Reading a Binder for Bacterial Flavodoxin, One Change at a Time

The target is flavodoxin from bacteria, a small protein that carries electrons using a bound flavin cofactor. Everything below, structures and binding outcomes alike, is computed from models; nothing here has been measured.

Target sequence: MKLSIVYHSESGNTEKAAEIIVNAIEQMDGIEVKAMNINNIDENFINESEAVIFGSPTYCGTCSWQMKKFLDTSGTLKLDGKLGGVVITENFIGGGADFAEITLMGCLLVRGMMVYSGGVKQVPTHFGAVLIKDGDEYQINKTKIFAQKFAKRALELFN

Starting binder, 78 residues: DEQQLQWMSQLTQELRDVVRGNPGISTEHLKQILQFLQWMDLYISENMDDDDVEDQAAQVLEQMESAMEEIRAILEAR

Computed backbone of the complex, before any changes:
């Protein structure tokens, strides 16, 4: 099974989150995982993936405009029926990551994706992974757990 | 703020259009859209109680509740 991570990163913070996710999923059997910046997409790999994680920094209280533009203009990507997940990075707690999650999750649902919530019941704080810049080992470990749970869910749905 | 409410209103309409445009949409997908609309409803209630946006927030909540009622009716018919 193929799993894509598609992210926008300017300062490298979201790229680092994508690397954490790749490293966590590569340890699992039965998954070929690839992380891609929105400026260098492997469309064939995404179209062959059963699951996609979208990653964005938090800018001005929401996801980056570059990620939003990518989703608005990427109609050739075959996302319908796939499992979607979200990872948001921010510099400080309370920087708008909640609304960034809302923005990306909504886009995924409009594209016909099934979305993964991480198995928590409380809304709005637990729809995806949030990683703060220079986050401690605990925050990094939570991101790894999210990645592994997302990948396990994808295996359950598509294998 | 006003921009967030405008986005949530647009997103609500786009989700409603997806539901109406796809009669074969799965029960699972409908339930996720319903849960997402409930999440946006809660977000507005917790974060947009300012006098400045009170009228706009009420309008968006009514729009979302109408969409949720439509989805609940579809689910009940299944």
């Amino acid at each position: 099974m193929k799993l894509s991570i598609v992210y926008h990163s300017e300062s490298g913070n979201t790229e680092k989150a994508a690397e954490i996710i790749v490293n966590a999923i590569e340890q699992m059997d039965g998954i070929e995982v690839k992380a891609m910046n929105i400026n260098n997409i492997d469309e064939n790999f995404i179209n062959e993936s059963e699951a996609v994680i979208f990653g964005s920094p938090t800018y001005c209280g929401t996801c980056s405009w570059q990620m939003k533009k990518f989703l608005d203009t990427s109609g050739t990507l075959k996302l319908d029926g796939k499992l979607g997940g979200v990872v948001i990075t921010e510099n400080f707690i309370g920087g708008g990551a909640d609304f960034a999650e809302i923005t990306l999750m909504g886009c995924l649902l409009v594209r016909g994706m099934m979305v993964y919530s991480g198995g928590v019941k409380q809304v709005p704080t637990h729809f995806g992974a949030v990683l703060i810049k220079d986050g401690d080992e605990y925050q990094i470990n939570k991101t790894k757990i999210f990645a592994q749970k997302f990948a396990k869910r994808a295996l359950e749905l598509f294998n | 703020d006003e921009q967030q409410l405008q986005w949530m209103s647009q997103l609500t309409q786009e989700l409603r259009d997806v539901v109406r445009g796809n009669p074969g949409i799965s029960t699972e997908h409908l339930k996720q859209i319903l849960q997402f609309l409930q999440w946006m409803d809660l977000y507005i209630s917790e974060n947009m109680d300012d006098d400045d946006v009170e009228d706009q927030a009420a309008q968006v909540l009514e729009q979302m509740e109408s969409a949720m009622e439509e989805i609940r009716a579809i689910l009940e018919a299944r």

How does the starting design sit? Two of its helices lie against the target. On helix 1, Q4, W7 and M8 meet the target's F99, L11 meets G106, and L15 and V18 reach L109 and V110. On helix 2, E28, H29 and Q32 gather around the target's loop at G112 to V115, where the side chain of Q32 also hydrogen-bonds to the backbone of V115. Further along, F36, W39, M40 and Y43 cover the target helix around I102. Helix 3 carries D55, which has no steady contact with the target. This design is the first parent, and each candidate is compared with the parent of its moment.

1. What does L15N do to binding? Prediction: It weakens binding, by a wide margin, and the parent stays. L15 sits on helix 1 against the target's L109 and V110, both greasy. With asparagine there, the model finds no trustworthy placement for the binder, so no new contacts can be read. A likely reason is that a polar amide is a poor partner for two hydrophobic side chains.

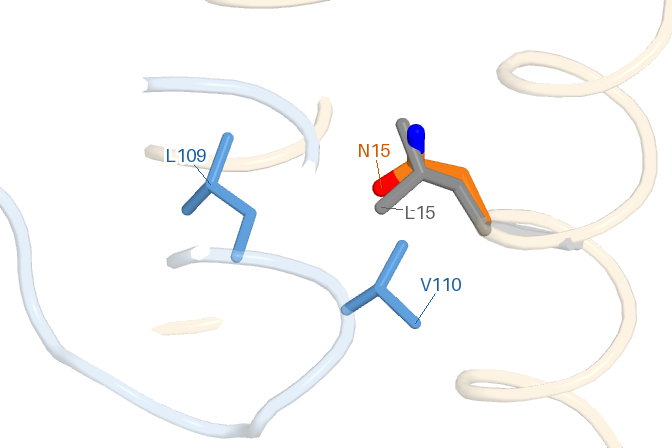
Close-up of L15N laid onto the parent's pose, with the old side chain in gray, the new one in orange and the target's L109 and V110 in blue. The close-ups each come from a single predicted structure, whose polar contacts are dashed; the discussion ignores those that don't recur across predictions.

2. Does the Q4K/W7T/D55A variant represent an improvement in binding to the target? Prediction: No, a large regression, and none of the three changes is kept. In the parent, Q4 touches the target's F99, W7 covers K68, F99 and T103, and D55 touches nothing steadily. The candidate has no dependable pose. Losing the broad tryptophan may matter, but with three changes made together, the blame cannot be assigned.

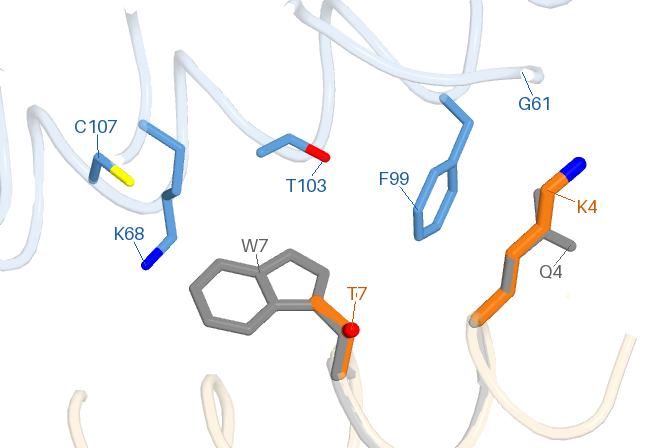
Close-up of Q4K and W7T laid onto the parent's pose, near the target's G61, K68, F99, T103 and C107.

3. How is binding affected by Q4K/H29Q/D55A? Prediction: Positively, and all three changes carry forward into a new parent. K4 keeps the contact with the target's F99. Q29 still rests on M114, and its side chain now hydrogen-bonds to the backbone of G112, where H29 only made packing contact. A55 remains clear of the target. The new hydrogen bond is a plausible contributor, though the three changes arrive together and none can claim the gain.

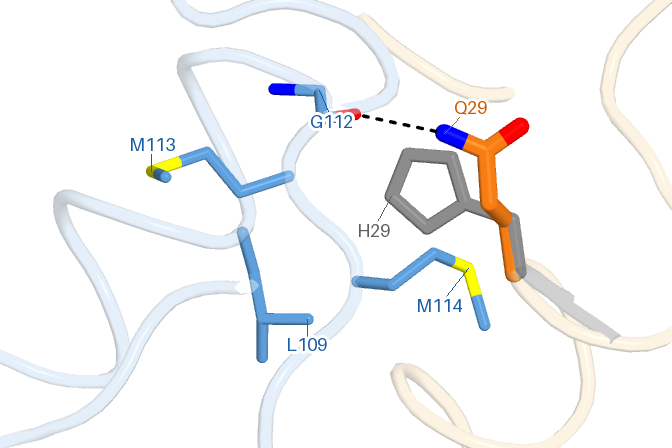
Close-up of H29Q beside the target's L109, G112, M113 and M114.

4. What does F36L do to binding? Prediction: It weakens binding, and the parent keeps F36. This residue sits mid-interface on helix 2, and leucine touches the same four target residues as phenylalanine: I102, M105, G106 and L109. Elsewhere, K4 and W7 pick up contacts with G61, T62 and C63, while E28 loses M114. The contact list alone does not explain the loss; the smaller, non-aromatic side chain probably fills the site less well.

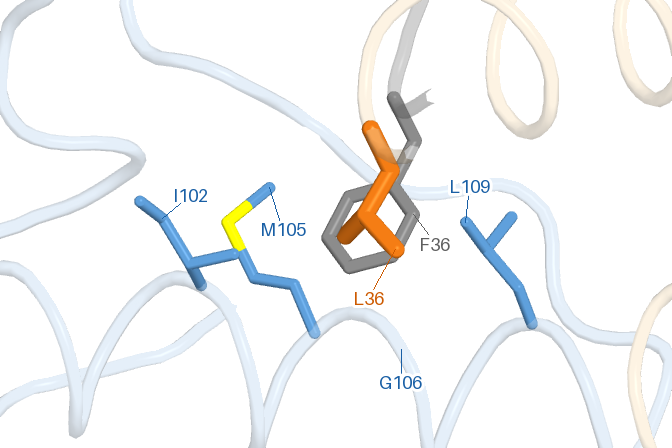
Close-up of F36L beside the target's I102, M105, G106 and L109.

5. Does the K4M/E28K/Q29H variant represent an improvement in binding to the target? Prediction: No, a marked regression, and the parent is unchanged. The parent has K4 on the target's F99, E28 on M114, and Q29 on M114 with its hydrogen bond to the backbone of G112. The modelled complex no longer settles, so what replaces these contacts is unknown. Giving up the glutamine's hydrogen bond may be part of the cost, but the three changes cannot be separated.

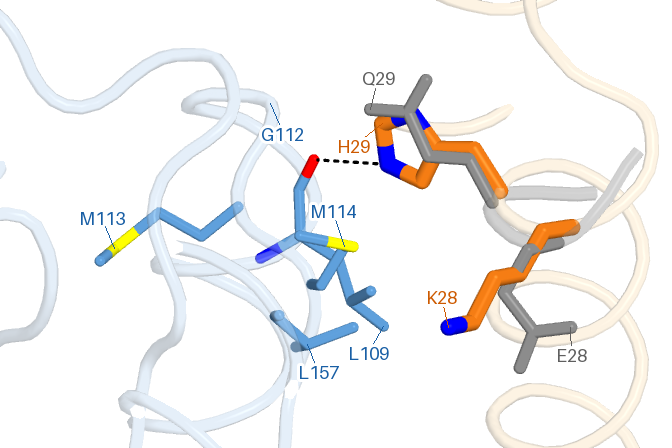
Close-up of E28K and Q29H beside the target's L109, G112, M113, M114 and L157.

6. How is binding affected by K4L? Prediction: Negatively, and strongly so; K4 stays in the parent. K4 lies near the start of helix 1 and touches the target's F99. One might expect leucine to enjoy an aromatic neighbor, yet the model gives no convincing pose. This is a single change, so the loss belongs to it. Perhaps this position favors a side chain with a polar end over a purely greasy one.

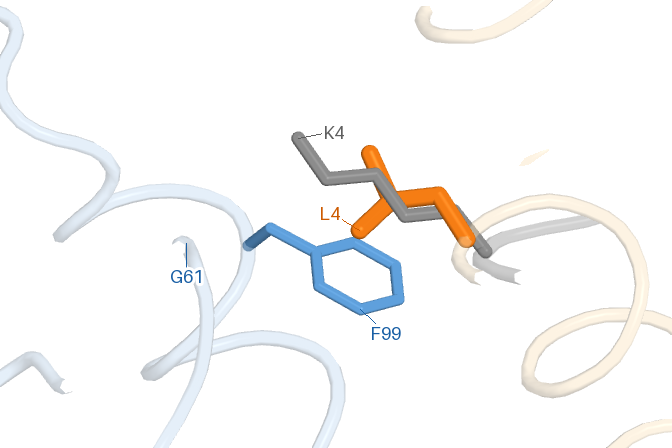
Close-up of K4L beside the target's G61 and F99.

7. What does W7T do to binding? Prediction: It strengthens binding, and T7 joins the parent. Tryptophan covers the target's K68, F99 and T103, whereas threonine keeps only F99. Fewer contacts and a better result: the contacts do not explain it, though a smaller side chain may relieve crowding. Now compare candidate 2, which differs from this one only in having H29 instead of Q29. With K4, T7 and A55 in place, glutamine at 29 is therefore what separates a large loss from a gain.

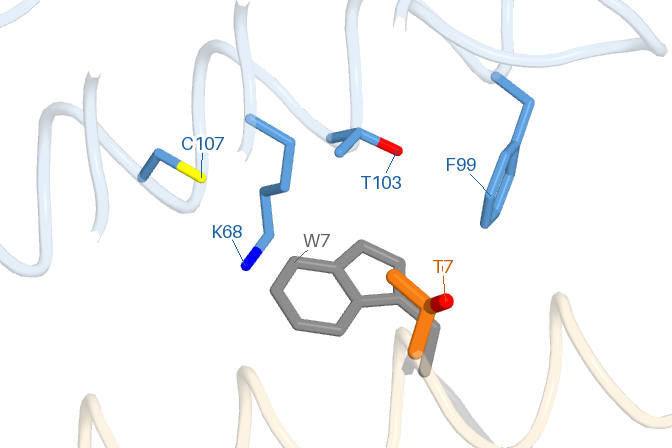
Close-up of W7T beside the target's K68, F99, T103 and C107.

8. Does the M8L/E14F/Q35R variant represent an improvement in binding to the target? Prediction: No, a severe regression, and nothing carries over. In the parent, M8 touches the target's F99, E14 touches V110, and Q35 has no steady contact. The candidate's placement is too uncertain to show what the new side chains do. Swapping a charged residue for a bulky aromatic at 14 is the most drastic change in size, but the group gives no way to single it out.

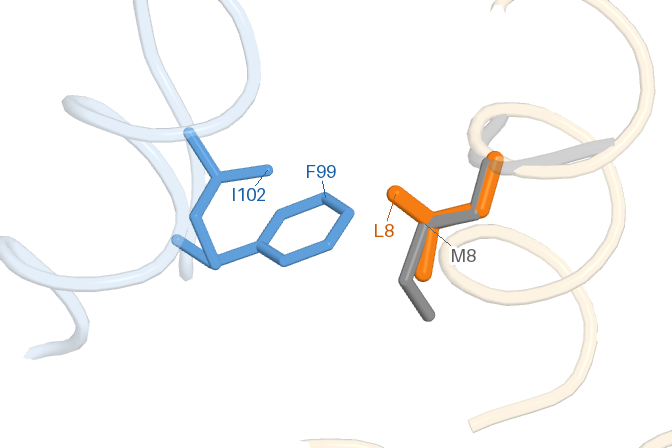
Close-up of M8L laid onto the parent's pose, near the target's F99 and I102.

9. How is binding affected by F36V? Prediction: Negatively, and F36 remains. Valine holds on to the target's I102, M105 and G106 but gives up L109. Around it, Q32 trades M114 for L109, W39 drops E101 and M40 drops I102, while K4 gains G61 and L11 gains T103. The likeliest reading is that valine is too small to fill the space phenylalanine occupies, and its neighbors shift without making up the difference.

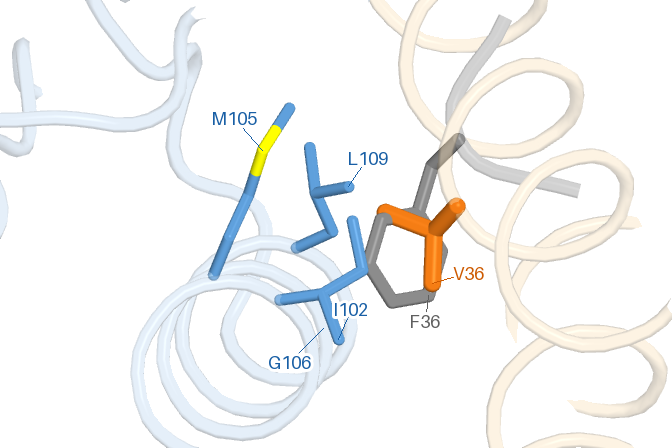
Close-up of F36V beside the target's I102, M105, G106 and L109.

10. What does T7L/E14Y/E28V do to binding? Prediction: It weakens binding, heavily, and the parent stands. The parent's T7 touches the target's F99, E14 touches V110, and E28 touches M114. No replacement contacts can be trusted, because the model does not commit to a pose. All three changes remove a polar or charged side chain or add bulk, which may disturb the edges of the interface, but their separate effects stay unknown.

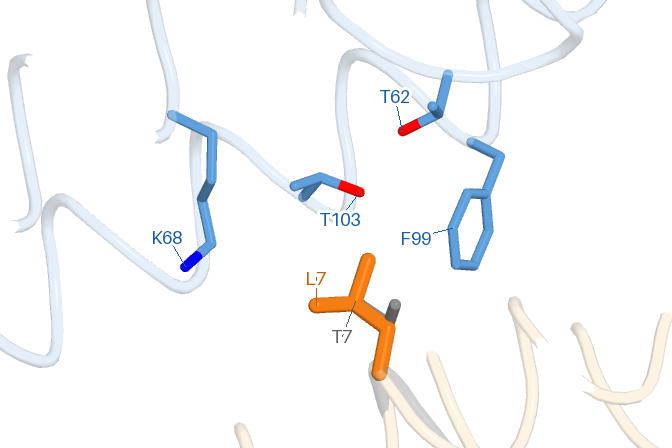
Close-up of T7L laid onto the parent's pose, near the target's T62, K68, F99 and T103.

11. Does the M40R variant represent an improvement in binding to the target? Prediction: No, a large regression, and M40 stays. This helix 2 residue rests on the target's I102, a hydrophobic side chain. Once arginine takes its place, the binder has no reliable position on the target. The probable cause is charge: arginine gains little from a greasy neighbor and pays to leave water.

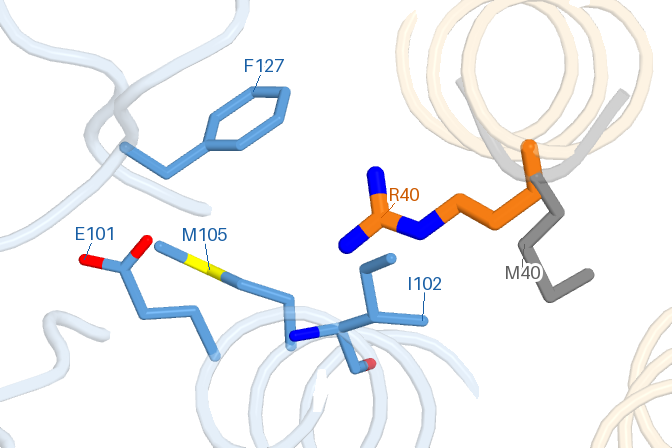
Close-up of M40R laid onto the parent's pose, near the target's E101, I102, M105 and F127.

12. How is binding affected by L11E? Prediction: Very negatively, and L11 is retained. L11 sits in the middle of helix 1's contact face, against the target's G106. With glutamate, the predicted pose falls apart. Glycine has no side chain with which to answer a negative charge, so a charged residue here probably loses the leucine's snug packing and gets nothing back.

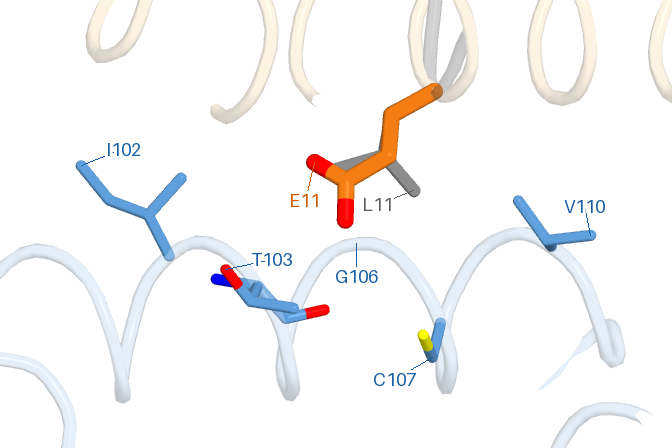
Close-up of L11E laid onto the parent's pose, near the target's I102, T103, G106, C107 and V110.

13. What does Y43W do to binding? Prediction: Nothing notable; binding holds steady, and the parent keeps Y43. Tryptophan stays on the target's F99 and I102 and adds a hydrogen bond to D98, while L11 gains C107. These extras bring no clear benefit. Both side chains are large, aromatic and able to hydrogen-bond, which may be why one stands in for the other.

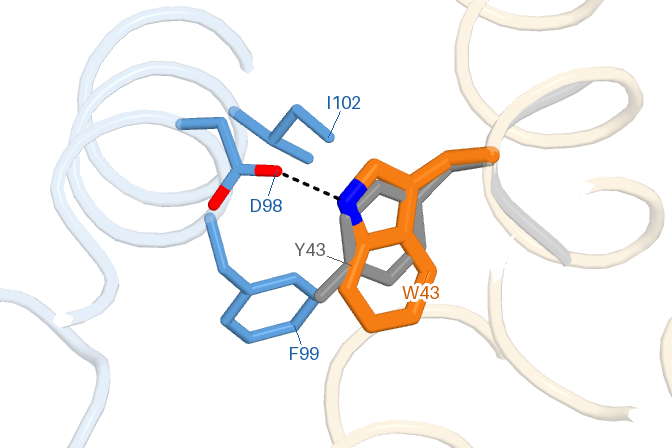
Close-up of Y43W beside the target's D98, F99 and I102.

14. Does the L15M/W39M/Y43W variant represent an improvement in binding to the target? Prediction: No, a large regression, and no change is adopted. Oddly, most contacts survive. M15 keeps L109 and V110 and adds G106, W43 again bonds to D98, and K4 gains G61; M39 keeps I102, M105 and F127 but loses E101. Since Y43W alone is neutral, suspicion falls on L15M, W39M or the combination. Loss of the broad aromatic at 39 is one possibility, but the contacts do not settle it.

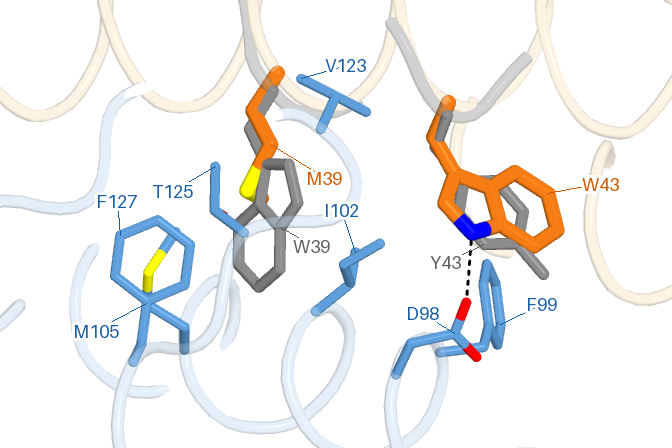
Close-up of W39M and Y43W beside the target's D98, F99, I102, M105, V123, T125 and F127.

15. How is binding affected by K4A? Prediction: Negatively, though less severely than with leucine at the same place, and K4 stays. Alanine still touches the target's F99, so the listed contact does not account for the drop. What alanine lacks is lysine's length and its charge. The charge is the part leucine lacks too, so it may be what helps here.

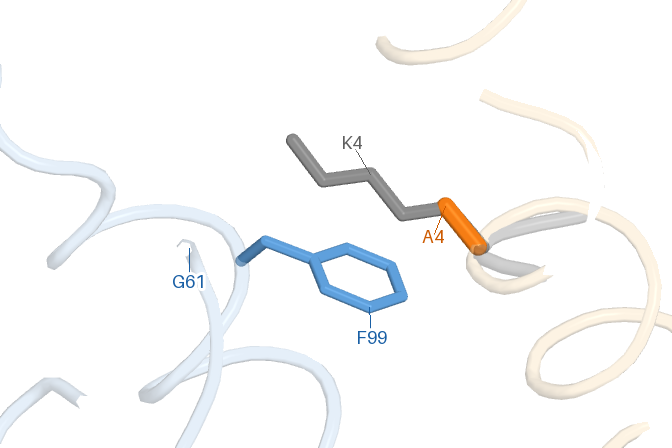
Close-up of K4A beside the target's G61 and F99.

16. What does F36I do to binding? Prediction: It weakens binding, and the parent still holds F36. Isoleucine keeps the target's I102 and M105 but loses G106 and L109. Nearby, E28 drops M114, W39 drops E101 and Y43 drops I102, against gains of G61 by K4, T103 by L11 and L109 by Q32. Like leucine and valine before it, isoleucine is greasy but not aromatic, and probably fills this site less completely.

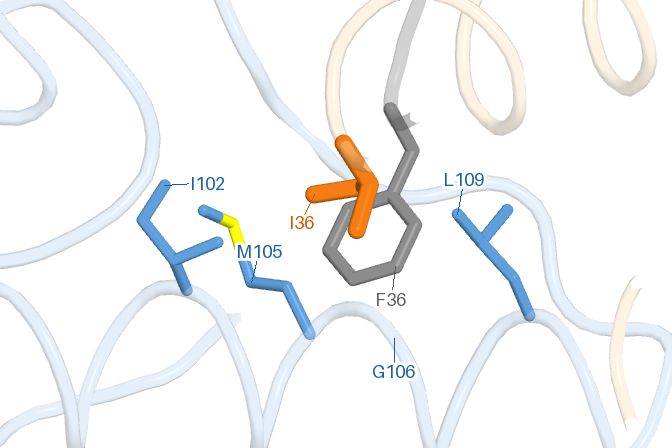
Close-up of F36I beside the target's I102, M105, G106 and L109.

17. Does the T7S/M8K/L11V variant represent an improvement in binding to the target? Prediction: No, a steep regression, and the parent is untouched. T7 and M8 both meet the target's F99, and L11 meets G106. The model cannot place this candidate with any assurance. Lysine at 8 puts a charge where a hydrophobic side chain had been, a reasonable suspect, yet the other two changes came with it and may share the blame.

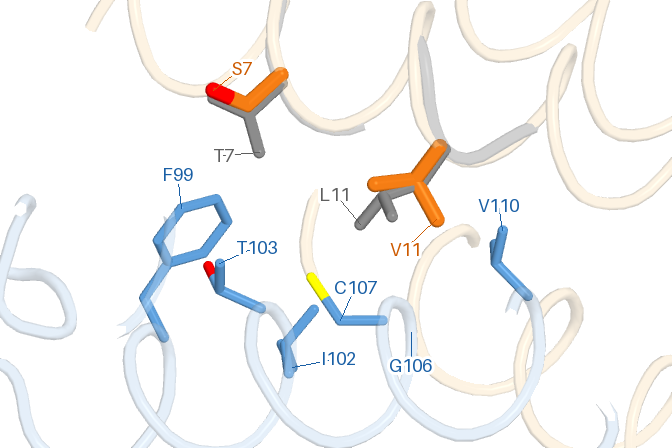
Close-up of T7S and L11V laid onto the parent's pose, near the target's F99, I102, T103, G106, C107 and V110.

18. How is binding affected by Y43I? Prediction: Strongly negatively, and Y43 stays. Tyrosine rests on the target's F99 and I102; isoleucine only grazes I102 and loses F99 altogether. W39 also lets go of E101. Tryptophan was tolerated here, so the likely need is for a large aromatic side chain, which isoleucine cannot supply.

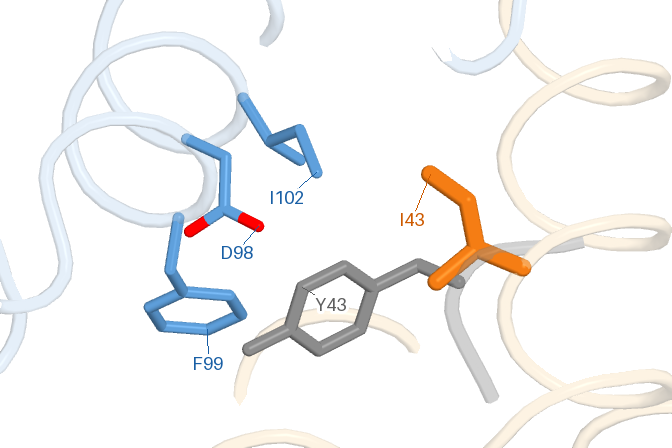
Close-up of Y43I beside the target's D98, F99 and I102.

19. What does L11M do to binding? Prediction: It weakens binding, and L11 is kept. Methionine still meets the target's G106 and adds I102 and T103, so here more contacts accompany a poorer result. The contacts do not explain it. Methionine's longer, more flexible side chain may simply fit this spot less well than leucine.

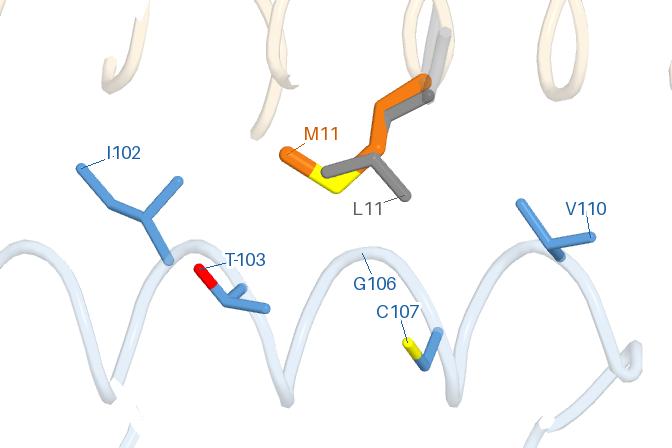
Close-up of L11M beside the target's I102, T103, G106, C107 and V110.

The overall best is therefore the parent set by candidate 7, which carries Q4K, W7T, H29Q and D55A and is predicted to bind far better than the starting design.

Final binder: DEQKLQTMSQLTQELRDVVRGNPGISTEQLKQILQFLQWMDLYISENMDDDDVEAQAAQVLEQMESAMEEIRAILEAR

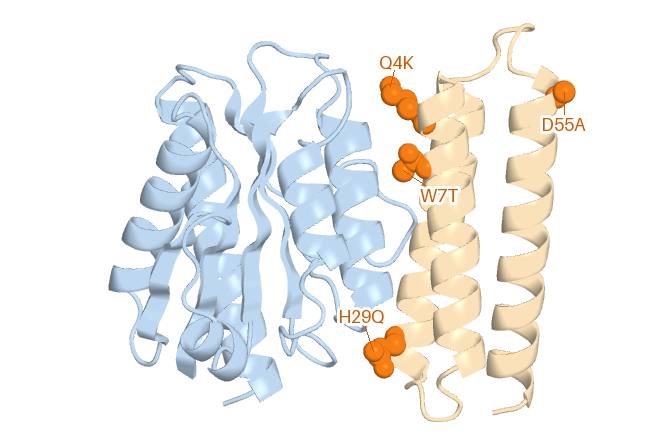
The whole final complex, with the target in pale blue, the binder in pale orange, and the side chains that differ from the start as orange spheres.

What, then, does this target want from a binder? The predictions favor a greasy, well-shaped center. Phenylalanine at 36 outdoes leucine, valine and isoleucine against the target's I102, M105, G106 and L109. Position 43 asks for a large aromatic: tyrosine and tryptophan do equally well, isoleucine badly. Leucine is favored at 11 over both glutamate and methionine, and at 15 over asparagine. Methionine at 40 suits I102, where arginine does not. Tryptophan at 39 looks worth keeping, though its replacement was tried only in company.

Around that center, the predictions favor polar side chains at chosen places. Glutamine at 29, bonding to the backbone of G112, has the clearest support, since it alone separates candidates 2 and 7. Q32 makes a similar bond to V115 and was never changed. Lysine at 4 is favored over leucine and alanine, though its advantage over the original glutamine was never isolated. Threonine at 7 beats tryptophan once Q29 is present.

What should be avoided? Chiefly, charged or amide side chains facing the target's hydrophobic helix, and smaller or non-aromatic stand-ins at 36 and 43. Changes at 8, 14 and 28 appear only in groups that fail, so leaving M8, E14 and E28 alone is caution, not a proven rule. The effect of D55A by itself is likewise unknown. And a longer list of contacts is no guarantee: W7T loses contacts and gains predicted binding, while L11M does the reverse.